The target was a putative zinc ribbon domain-containing protein from Methanomicrobiaceae: MNEQNEELFCQSCGIRIKSSDEQGTEKDGSKSPHYCSYCYMRGEFLQADITVNEMIELSAVKANKINVMPYDEAKKLNSVVIPGLKRWRE

The starting binder was a nanobody: DVQLQESGGGLVQAGGSLRLSCAASGSIDDLDIVGWWRQAPGKEREFVARILAGGTITLADSVKGRFTISIDSAENTLALQMNRLKPEDTAVYYCFAIRRGRYWGQGTQVTVSS

The two are predicted to dock like this:
């Protein structure tokens, strides 16, 4: 029996995906198993041309905006976490 | 849904200055990325400048030192200050924004005469 409380984190920006409305979409319109709707729609990254460092900053701003954590704290965490996410690793 | 409208384009002599503005239908401070692209006749659309949420600015190498990008939160507009203009800067300039989608303005023509 698998766990009933599975957390899904966007493999581009690191945010927790709390509902299917926050999931991104694949080219065929199906829900992405890996990416959120802020990063990934119809099989493409919306911020296709930004760097990993820019994503670290953008995601920290968003975390602070929704009161998950302070910007500086989020940026420090993101600097460790985001480079290892599927989008950014080779 | 974000609607974007550019203004401030026109004809200017080389070495002159021009300021573009982009009005957004919602709060510009809620957008993830805002910026400017341009397209010269017969060329592909080219990145000019952007601001990320949080303030990080990136400029294309071809405009560094000449162009400045900024947000006026009170007027809810994005601006591009263009100084020391060259004929090569002649293009249609497009405002763009990213927030759960990509959005473009209609474009404003900038023509730099030699």
């Amino acid at each position: 029996m698998n766990e009933q409380n599975e957390e899904l984190f966007c493999q581009s920006c690191g945010i927790r995906i709390k509902s299917s409305d926050e999931q991104g979409t694949e080219k065929d319109g199906s829900k992405s198993p890996h990416y959120c709707s802020y990063c990934y729609m119809r099989g493409e990254f919306l911020q296709a041309d930004i760097t990993v460092n820019e994503m670290i900053e953008l995601s920290a701003v968003k975390a602070n905006k929704i009161n998950v954590m302070p910007y500086d704290e989020a940026k420090k965490l993101n600097s460790v976490v985001i480079p290892g996410l599927k989008r950014w690793r080779e | 849904d974000v609607q974007l409208q550019e203004s401030g384009g026109g004809l200017v002599q080389a070495g002159g200055s021009l300021r573009l503005s982009c009005a957004a239908s919602g709060s510009i401070d809620d957008l993830d990325i805002v910026g400017w692209w341009r397209q010269a006749p017969g060329k592909e659309r080219e990145f000019v400048a952007r601001i990320l949420a949080g303030g990080t600015i990136t400029l294309a190498d071809s405009v560094k030192g000449r162009f400045t990008i900024s947000i006026d939160s009170a007027e809810n507009t994005l601006a591009l200050q263009m100084n020391r203009l060259k004929p090569e800067d002649t293009a249609v300039y497009y405002c763009f924004a990213i927030r759960r989608g990509r959005y473009w303005g209609q474009g404003t023509q900038v023509t730099v005469s030699s």

The site combined a loop stretch of the target, Glu44 to Ile50, with a helix bearing Glu54, Leu58, Val61, Lys62 and Lys65, and a patch around Asp21, Ser37 and Tyr38. The nanobody's CDR1 and CDR2 lay mainly along the helix, while CDR3 reached the loop and the patch. Residues are numbered sequentially along each chain, without an antibody scheme. All structures and changes in binding described here were predicted, and none was measured.

The first design put aspartate in place of Thr56 in CDR2, and predicted affinity fell steeply. The threonine had only grazed the target's Glu57, and the variant could not be placed reliably. A carboxylate so near the target's Glu57 and Glu54 was probably repelled.

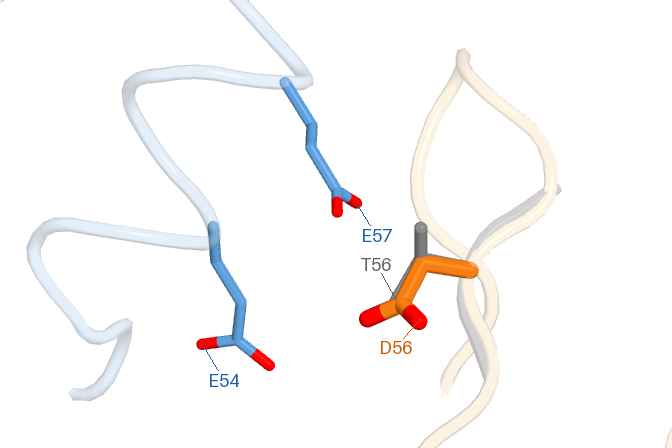
Aspartate (orange) in place of Thr56 (gray), laid onto the earlier pose, with the target's Glu54 and Glu57 in blue. These views use one predicted model apiece and draw its polar contacts as dashes; some don't hold up in repeat predictions, and the text doesn't count them.

Tyrosine in place of Arg102, in CDR3, was strongly disfavored by the calculation. The arginine had hydrogen-bonded to the backbone of the target's Phe45 and Leu46 while lying against Leu46. No dependable pose emerged with tyrosine, whose rigid ring presumably could not reproduce the reach and hydrogen bonding of arginine.

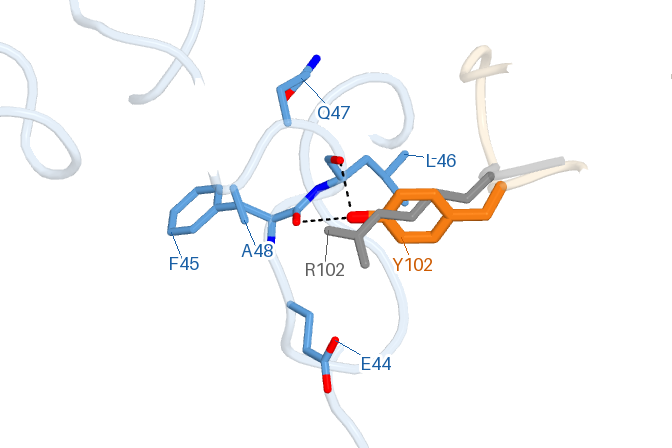
Tyrosine in place of Arg102, beside target residues Glu44 to Ala48.

With glycine in place of Arg100, also in CDR3, the ranking hardly moved, and the swap was not kept. Arginine had hydrogen-bonded to the target's Ser37 and Asp21 backbone and rested on Tyr38, whereas glycine merely brushed Leu46. Those arginine contacts evidently brought little net benefit, perhaps because ordering and desolvating a long charged side chain is costly.

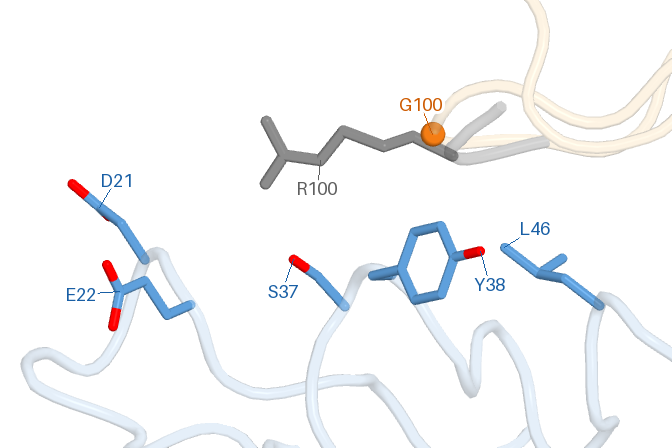
Glycine in place of Arg100, with the target's Asp21, Ser37, Tyr38 and Leu46.

A design with phenylalanine in place of Gly54, in CDR2, ranked far lower. The glycine had sat just within reach of the target's Val61, and with the ring added the binding mode became uncertain. There may have been too little room against the helix.

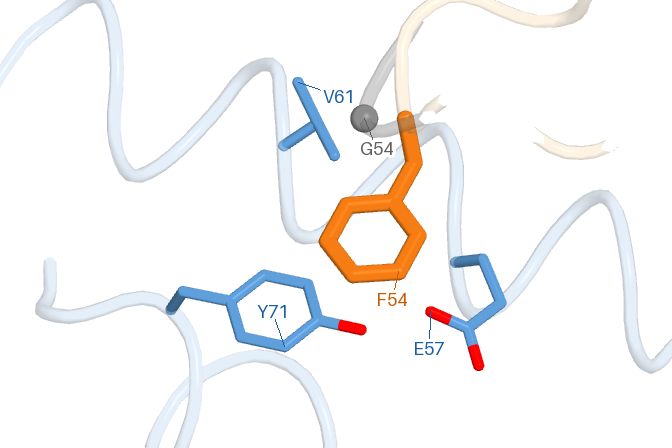
Phenylalanine in place of Gly54, near the target's Glu57, Val61 and Tyr71.

Asparagine in place of Arg100 raised predicted affinity, and this became the working design. It gave up arginine's contacts with the target's Asp21, Ser37 and Tyr38 for a light touch on Met41 and Leu46. The contacts did not explain the gain.

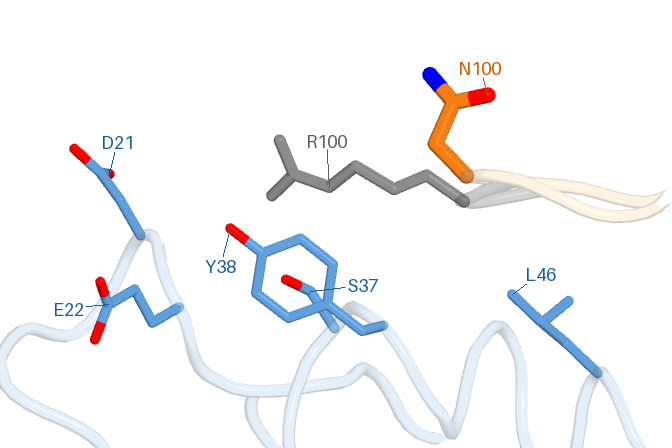
Asparagine in place of Arg100, with the target's Asp21, Ser37, Tyr38 and Leu46.

On that background, histidine in place of Arg102 ranked much lower. Where arginine had held the backbone of the target's Phe45 and Leu46, no convincing complex remained. Histidine is shorter and mostly neutral, so, like tyrosine, it was probably a poor substitute for a guanidinium group against this loop.

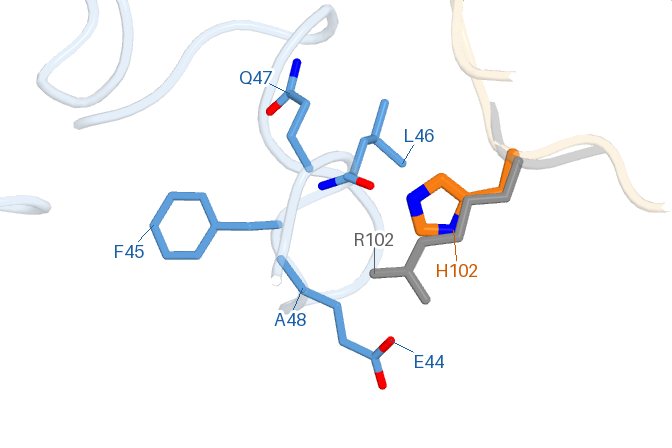
Histidine in place of Arg102, beside target residues Glu44 to Ala48.

When asparagine went in place of Gly54, predicted affinity dropped sharply. Glycine's faint contact with the target's Val61 gave way to an unreliable pose. A modest polar side chain had fared as badly as an aromatic one, suggesting either very tight space or a CDR2 backbone shape that needed glycine.

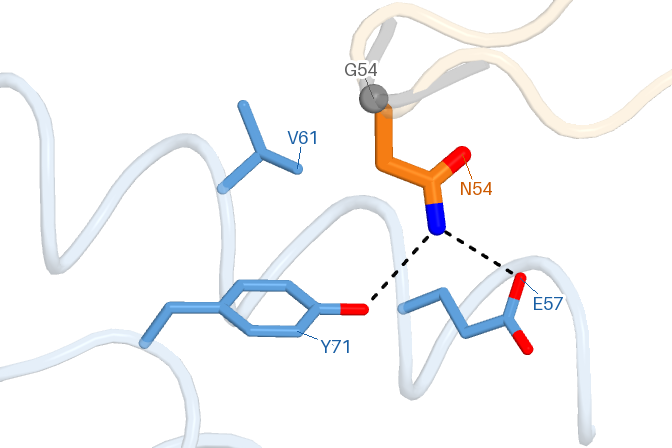
Asparagine in place of Gly54, near the target's Glu57, Val61 and Tyr71.

Isoleucine in place of Leu52, in CDR2, ranked about level with the working design and was not carried forward. Leucine had leaned on the target's Glu54, and isoleucine did likewise while also reaching Leu58. The position seemed to accept either branching pattern at this size, with no clear reward for the added contact.

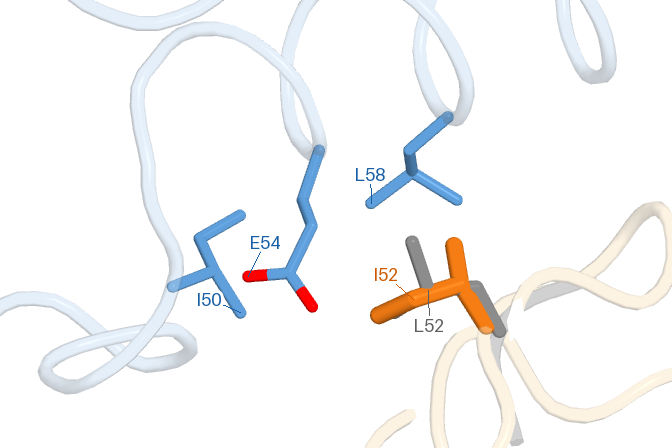
Isoleucine in place of Leu52, with the target's Ile50, Glu54 and Leu58.

Valine in place of Arg50, in CDR2, was heavily disfavored. The arginine had formed a salt bridge with the target's Glu54 and lain against its Ile50, and the variant found no trustworthy placement. Short and uncharged, valine could not pair with the glutamate, which was the likely cost.

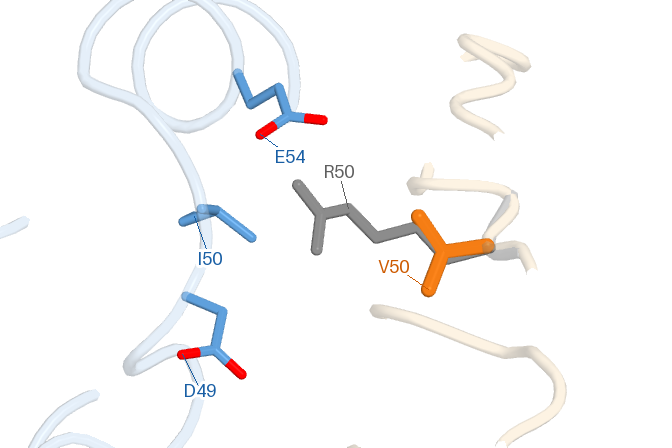
Valine in place of Arg50, laid onto the earlier pose, with the target's Asp49, Ile50 and Glu54.

The next design combined tyrosine in place of Leu52, leucine in place of Asn100 and methionine in place of Arg102, and it ranked far lower. The old residues had met the target at Glu54, lightly at Met41 and Leu46, and along the Phe45 and Leu46 backbone, respectively. The new pose was too uncertain to read. Losing Arg102 was a plausible cause given the earlier swaps there, but the three effects could not be separated.

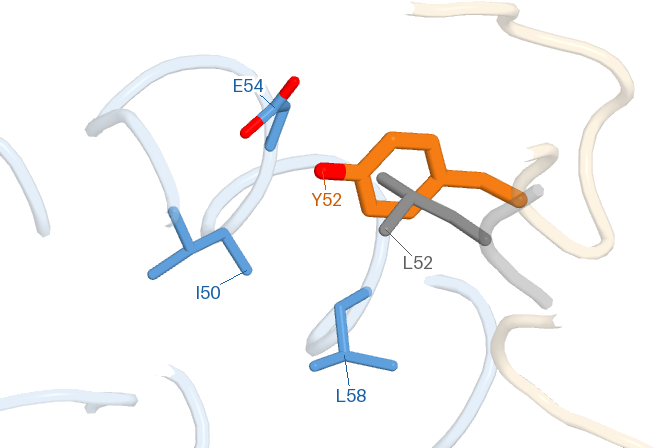
Tyrosine in place of Leu52, with the target's Ile50, Glu54 and Leu58.

Valine in place of Ile98, in CDR3, was favored by the calculation and joined Asn100 in the working design. Isoleucine had contacted the target's Leu46 and Gln47, while valine kept only Leu46, and the backbone hydrogen bond from the binder's Asp29 to the target's Lys65 disappeared. The smaller hydrophobic side chain may have fitted the loop more comfortably, though the contacts alone did not account for the improvement.

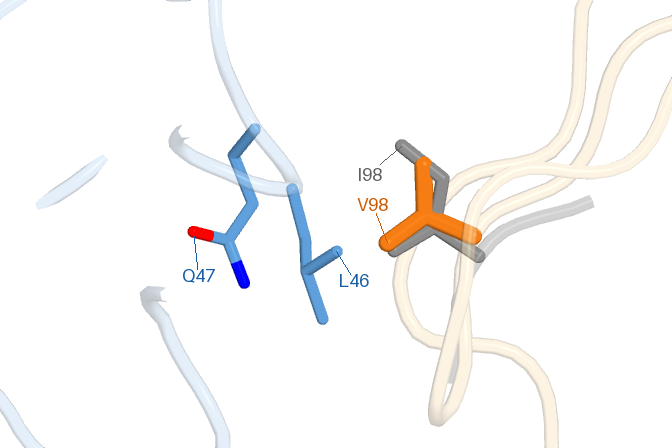
Valine in place of Ile98, beside the target's Leu46 and Gln47.

Serine in place of Asp29 in CDR1, phenylalanine in place of Leu52 and alanine in place of Val98 together brought a large fall in predicted affinity. Asp29 had skimmed the target's Lys65, with Leu52 seated on Glu54 and Val98 on Leu46, but the variant had no well-defined pose. Crowding at position 52 or lost hydrophobic contact at 98 might have contributed, although no swap was isolated.

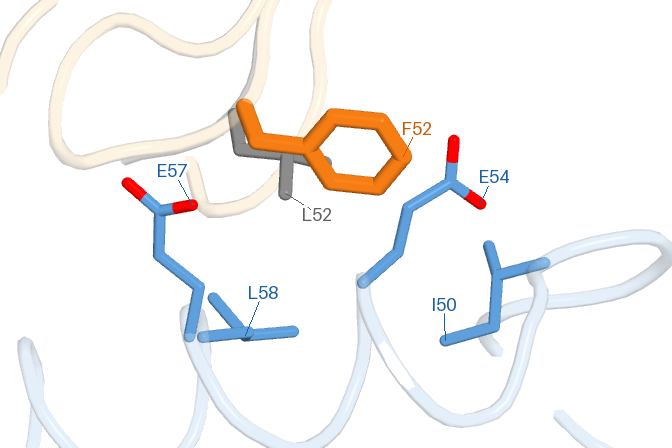
Phenylalanine in place of Leu52, with the target's Ile50, Glu54, Glu57 and Leu58.

With leucine in place of Asp32, in CDR1, the design ranked much lower. Aspartate had nestled against the target's Leu58 and Lys62 and formed a salt bridge with the lysine. Leucine has a similar shape but no charge, and the lack of a credible pose suggested that the ion pair mattered.

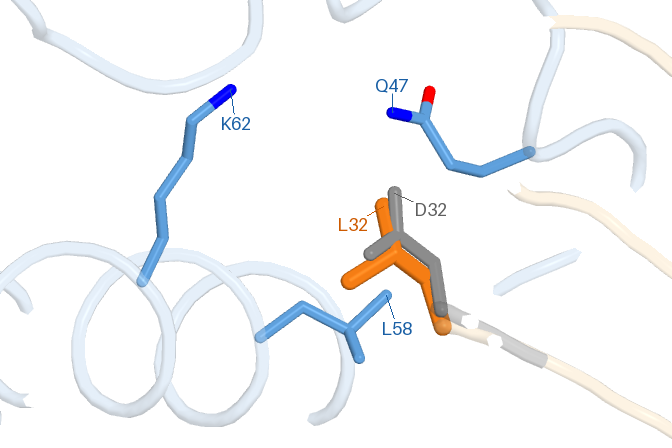
Leucine in place of Asp32, with the target's Gln47, Leu58 and Lys62.

Arginine in place of Asn100, a return to the starting residue, lowered predicted affinity, so asparagine stayed. The arginine hydrogen-bonded to the target's Tyr38 and lay against it, where asparagine had scarcely met Leu46. This agreed with the earlier comparison of the two residues, and again the richer contacts were a poor guide to the outcome.

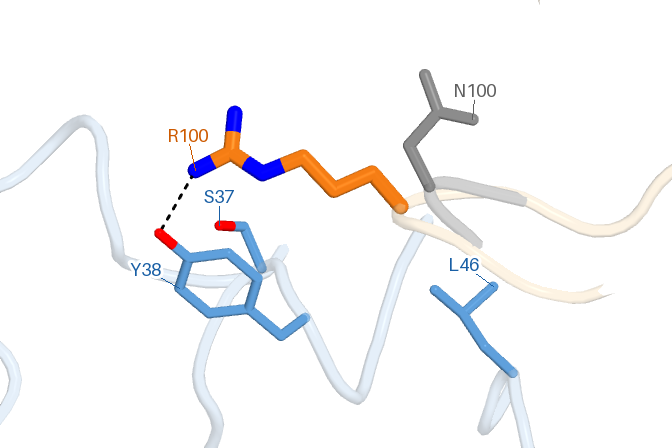
Arginine in place of Asn100, with the target's Ser37, Tyr38 and Leu46.

Alanine in place of Gly54 was strongly disfavored. Glycine had been at the edge of the target's Val61, whereas alanine pressed against its Glu57. The binder's Thr56 gained a hydrogen bond to that glutamate, while its Asp32 lost packing against the target's Lys62. Even a methyl group thus seemed enough to disturb the loop or its seating on the helix, consistent with the phenylalanine and asparagine results.

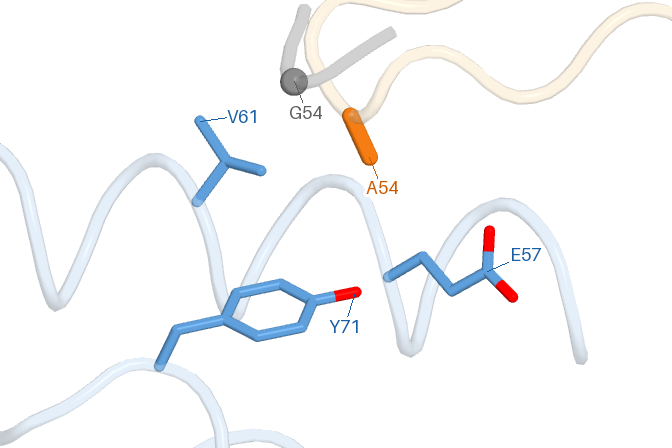
Alanine in place of Gly54, near the target's Glu57, Val61 and Tyr71.

Another design carried glutamate in place of Asp30 in CDR1, proline in place of Leu52 and tyrosine in place of Asn100, and predicted affinity fell a long way. Glutamate preserved a salt bridge to the target's Lys65, proline still met Glu54, and tyrosine traded a glancing contact with Leu46 for packing against Tyr38. The binder's Asp29 regained its backbone hydrogen bond to Lys65, and its Ile33 and Ala53 settled against the target's Ile50 and Val61, respectively. None of this explained the fall. Proline may have strained CDR2, but it was not tested alone.

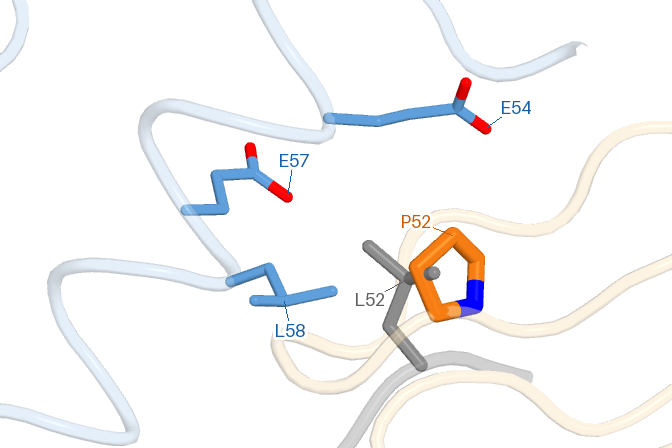
Proline in place of Leu52, with the target's Glu54, Glu57 and Leu58.

Lysine in place of Thr58 in CDR2, with phenylalanine in place of Arg99 and arginine in place of Asn100 in CDR3, ranked higher, and all three swaps entered the working design. Lysine gave up threonine's hydrogen bond to the target's Glu54 and found no lasting partner. Phenylalanine lay against the target's Tyr38, whereas Arg99 had by then only brushed Leu46. Arg100 also met Tyr38 and hydrogen-bonded to Ser37 and the Asp21 backbone.

Elsewhere, the binder's Asp29 recovered its backbone hydrogen bond to Lys65, and Leu52 replaced Arg50 against the target's Ile50. The binder's Asp32 and Trp37 lost their packing with the target's Leu58 and Asp49, respectively. An aromatic residue at 99 plausibly suited Tyr38, and it removed a positive charge that had started out near the target's Lys62. Still, no single swap could take the credit, and Arg100 alone had been disfavored.

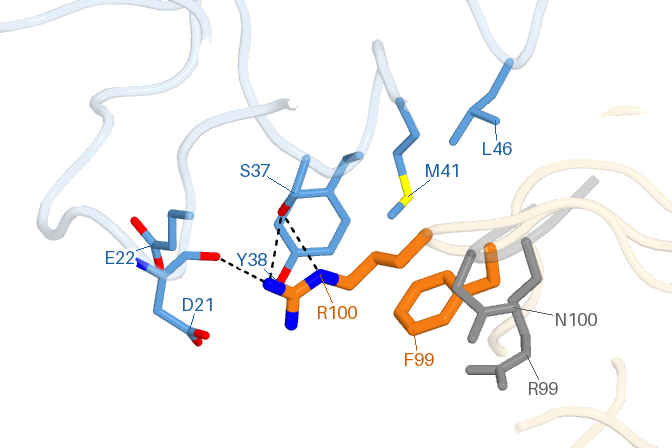
Arginine in place of Asn100 and phenylalanine in place of Arg99, with the target's Asp21, Ser37, Tyr38 and Leu46.

That design was the best overall and ranked far higher than the start, from which it differed by Lys58, Val98 and Phe99: DVQLQESGGGLVQAGGSLRLSCAASGSIDDLDIVGWWRQAPGKEREFVARILAGGTIKLADSVKGRFTISIDSAENTLALQMNRLKPEDTAVYYCFAVFRGRYWGQGTQVTVSS

Its interface was predicted with confidence and included a salt bridge from the binder's Arg102 to the target's Glu44.

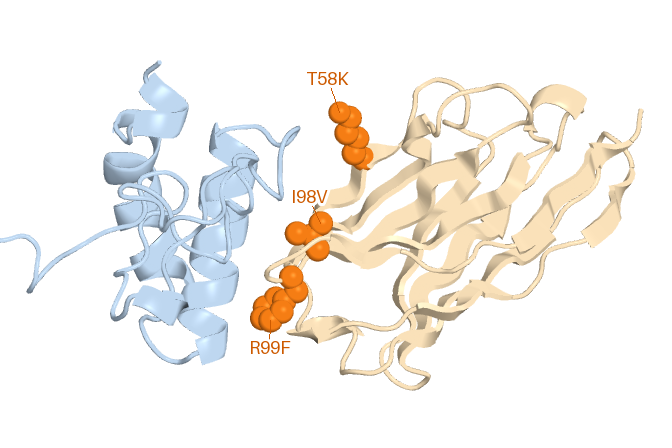
The whole final complex, with the target pale blue, the binder pale orange and the side chains that differ from the start as orange spheres.

Against this target, the predictions favored a binder with charged anchors: Asp32 for the target's Lys62, Arg50 for its Glu54, and Arg102 for its Glu44 and the backbone of Phae45 and Leu46. Alongside these they favored moderate aliphatic side chains, with leucine or isoleucine at 52 against the helix and valine over isoleucine at 98 against the target's Leu46. The target's Tyr38 was best served by Phe99 with Arg100, a pairing seen only together with Lys58, while next to Arg99 asparagine ranked higher at 100. The predictions argued against replacing any anchor, adding even a small side chain at the binder's Gly54, or putting aspartate at 56 beside the target's Glu57. Added contacts alone were no assurance of higher predicted affinity.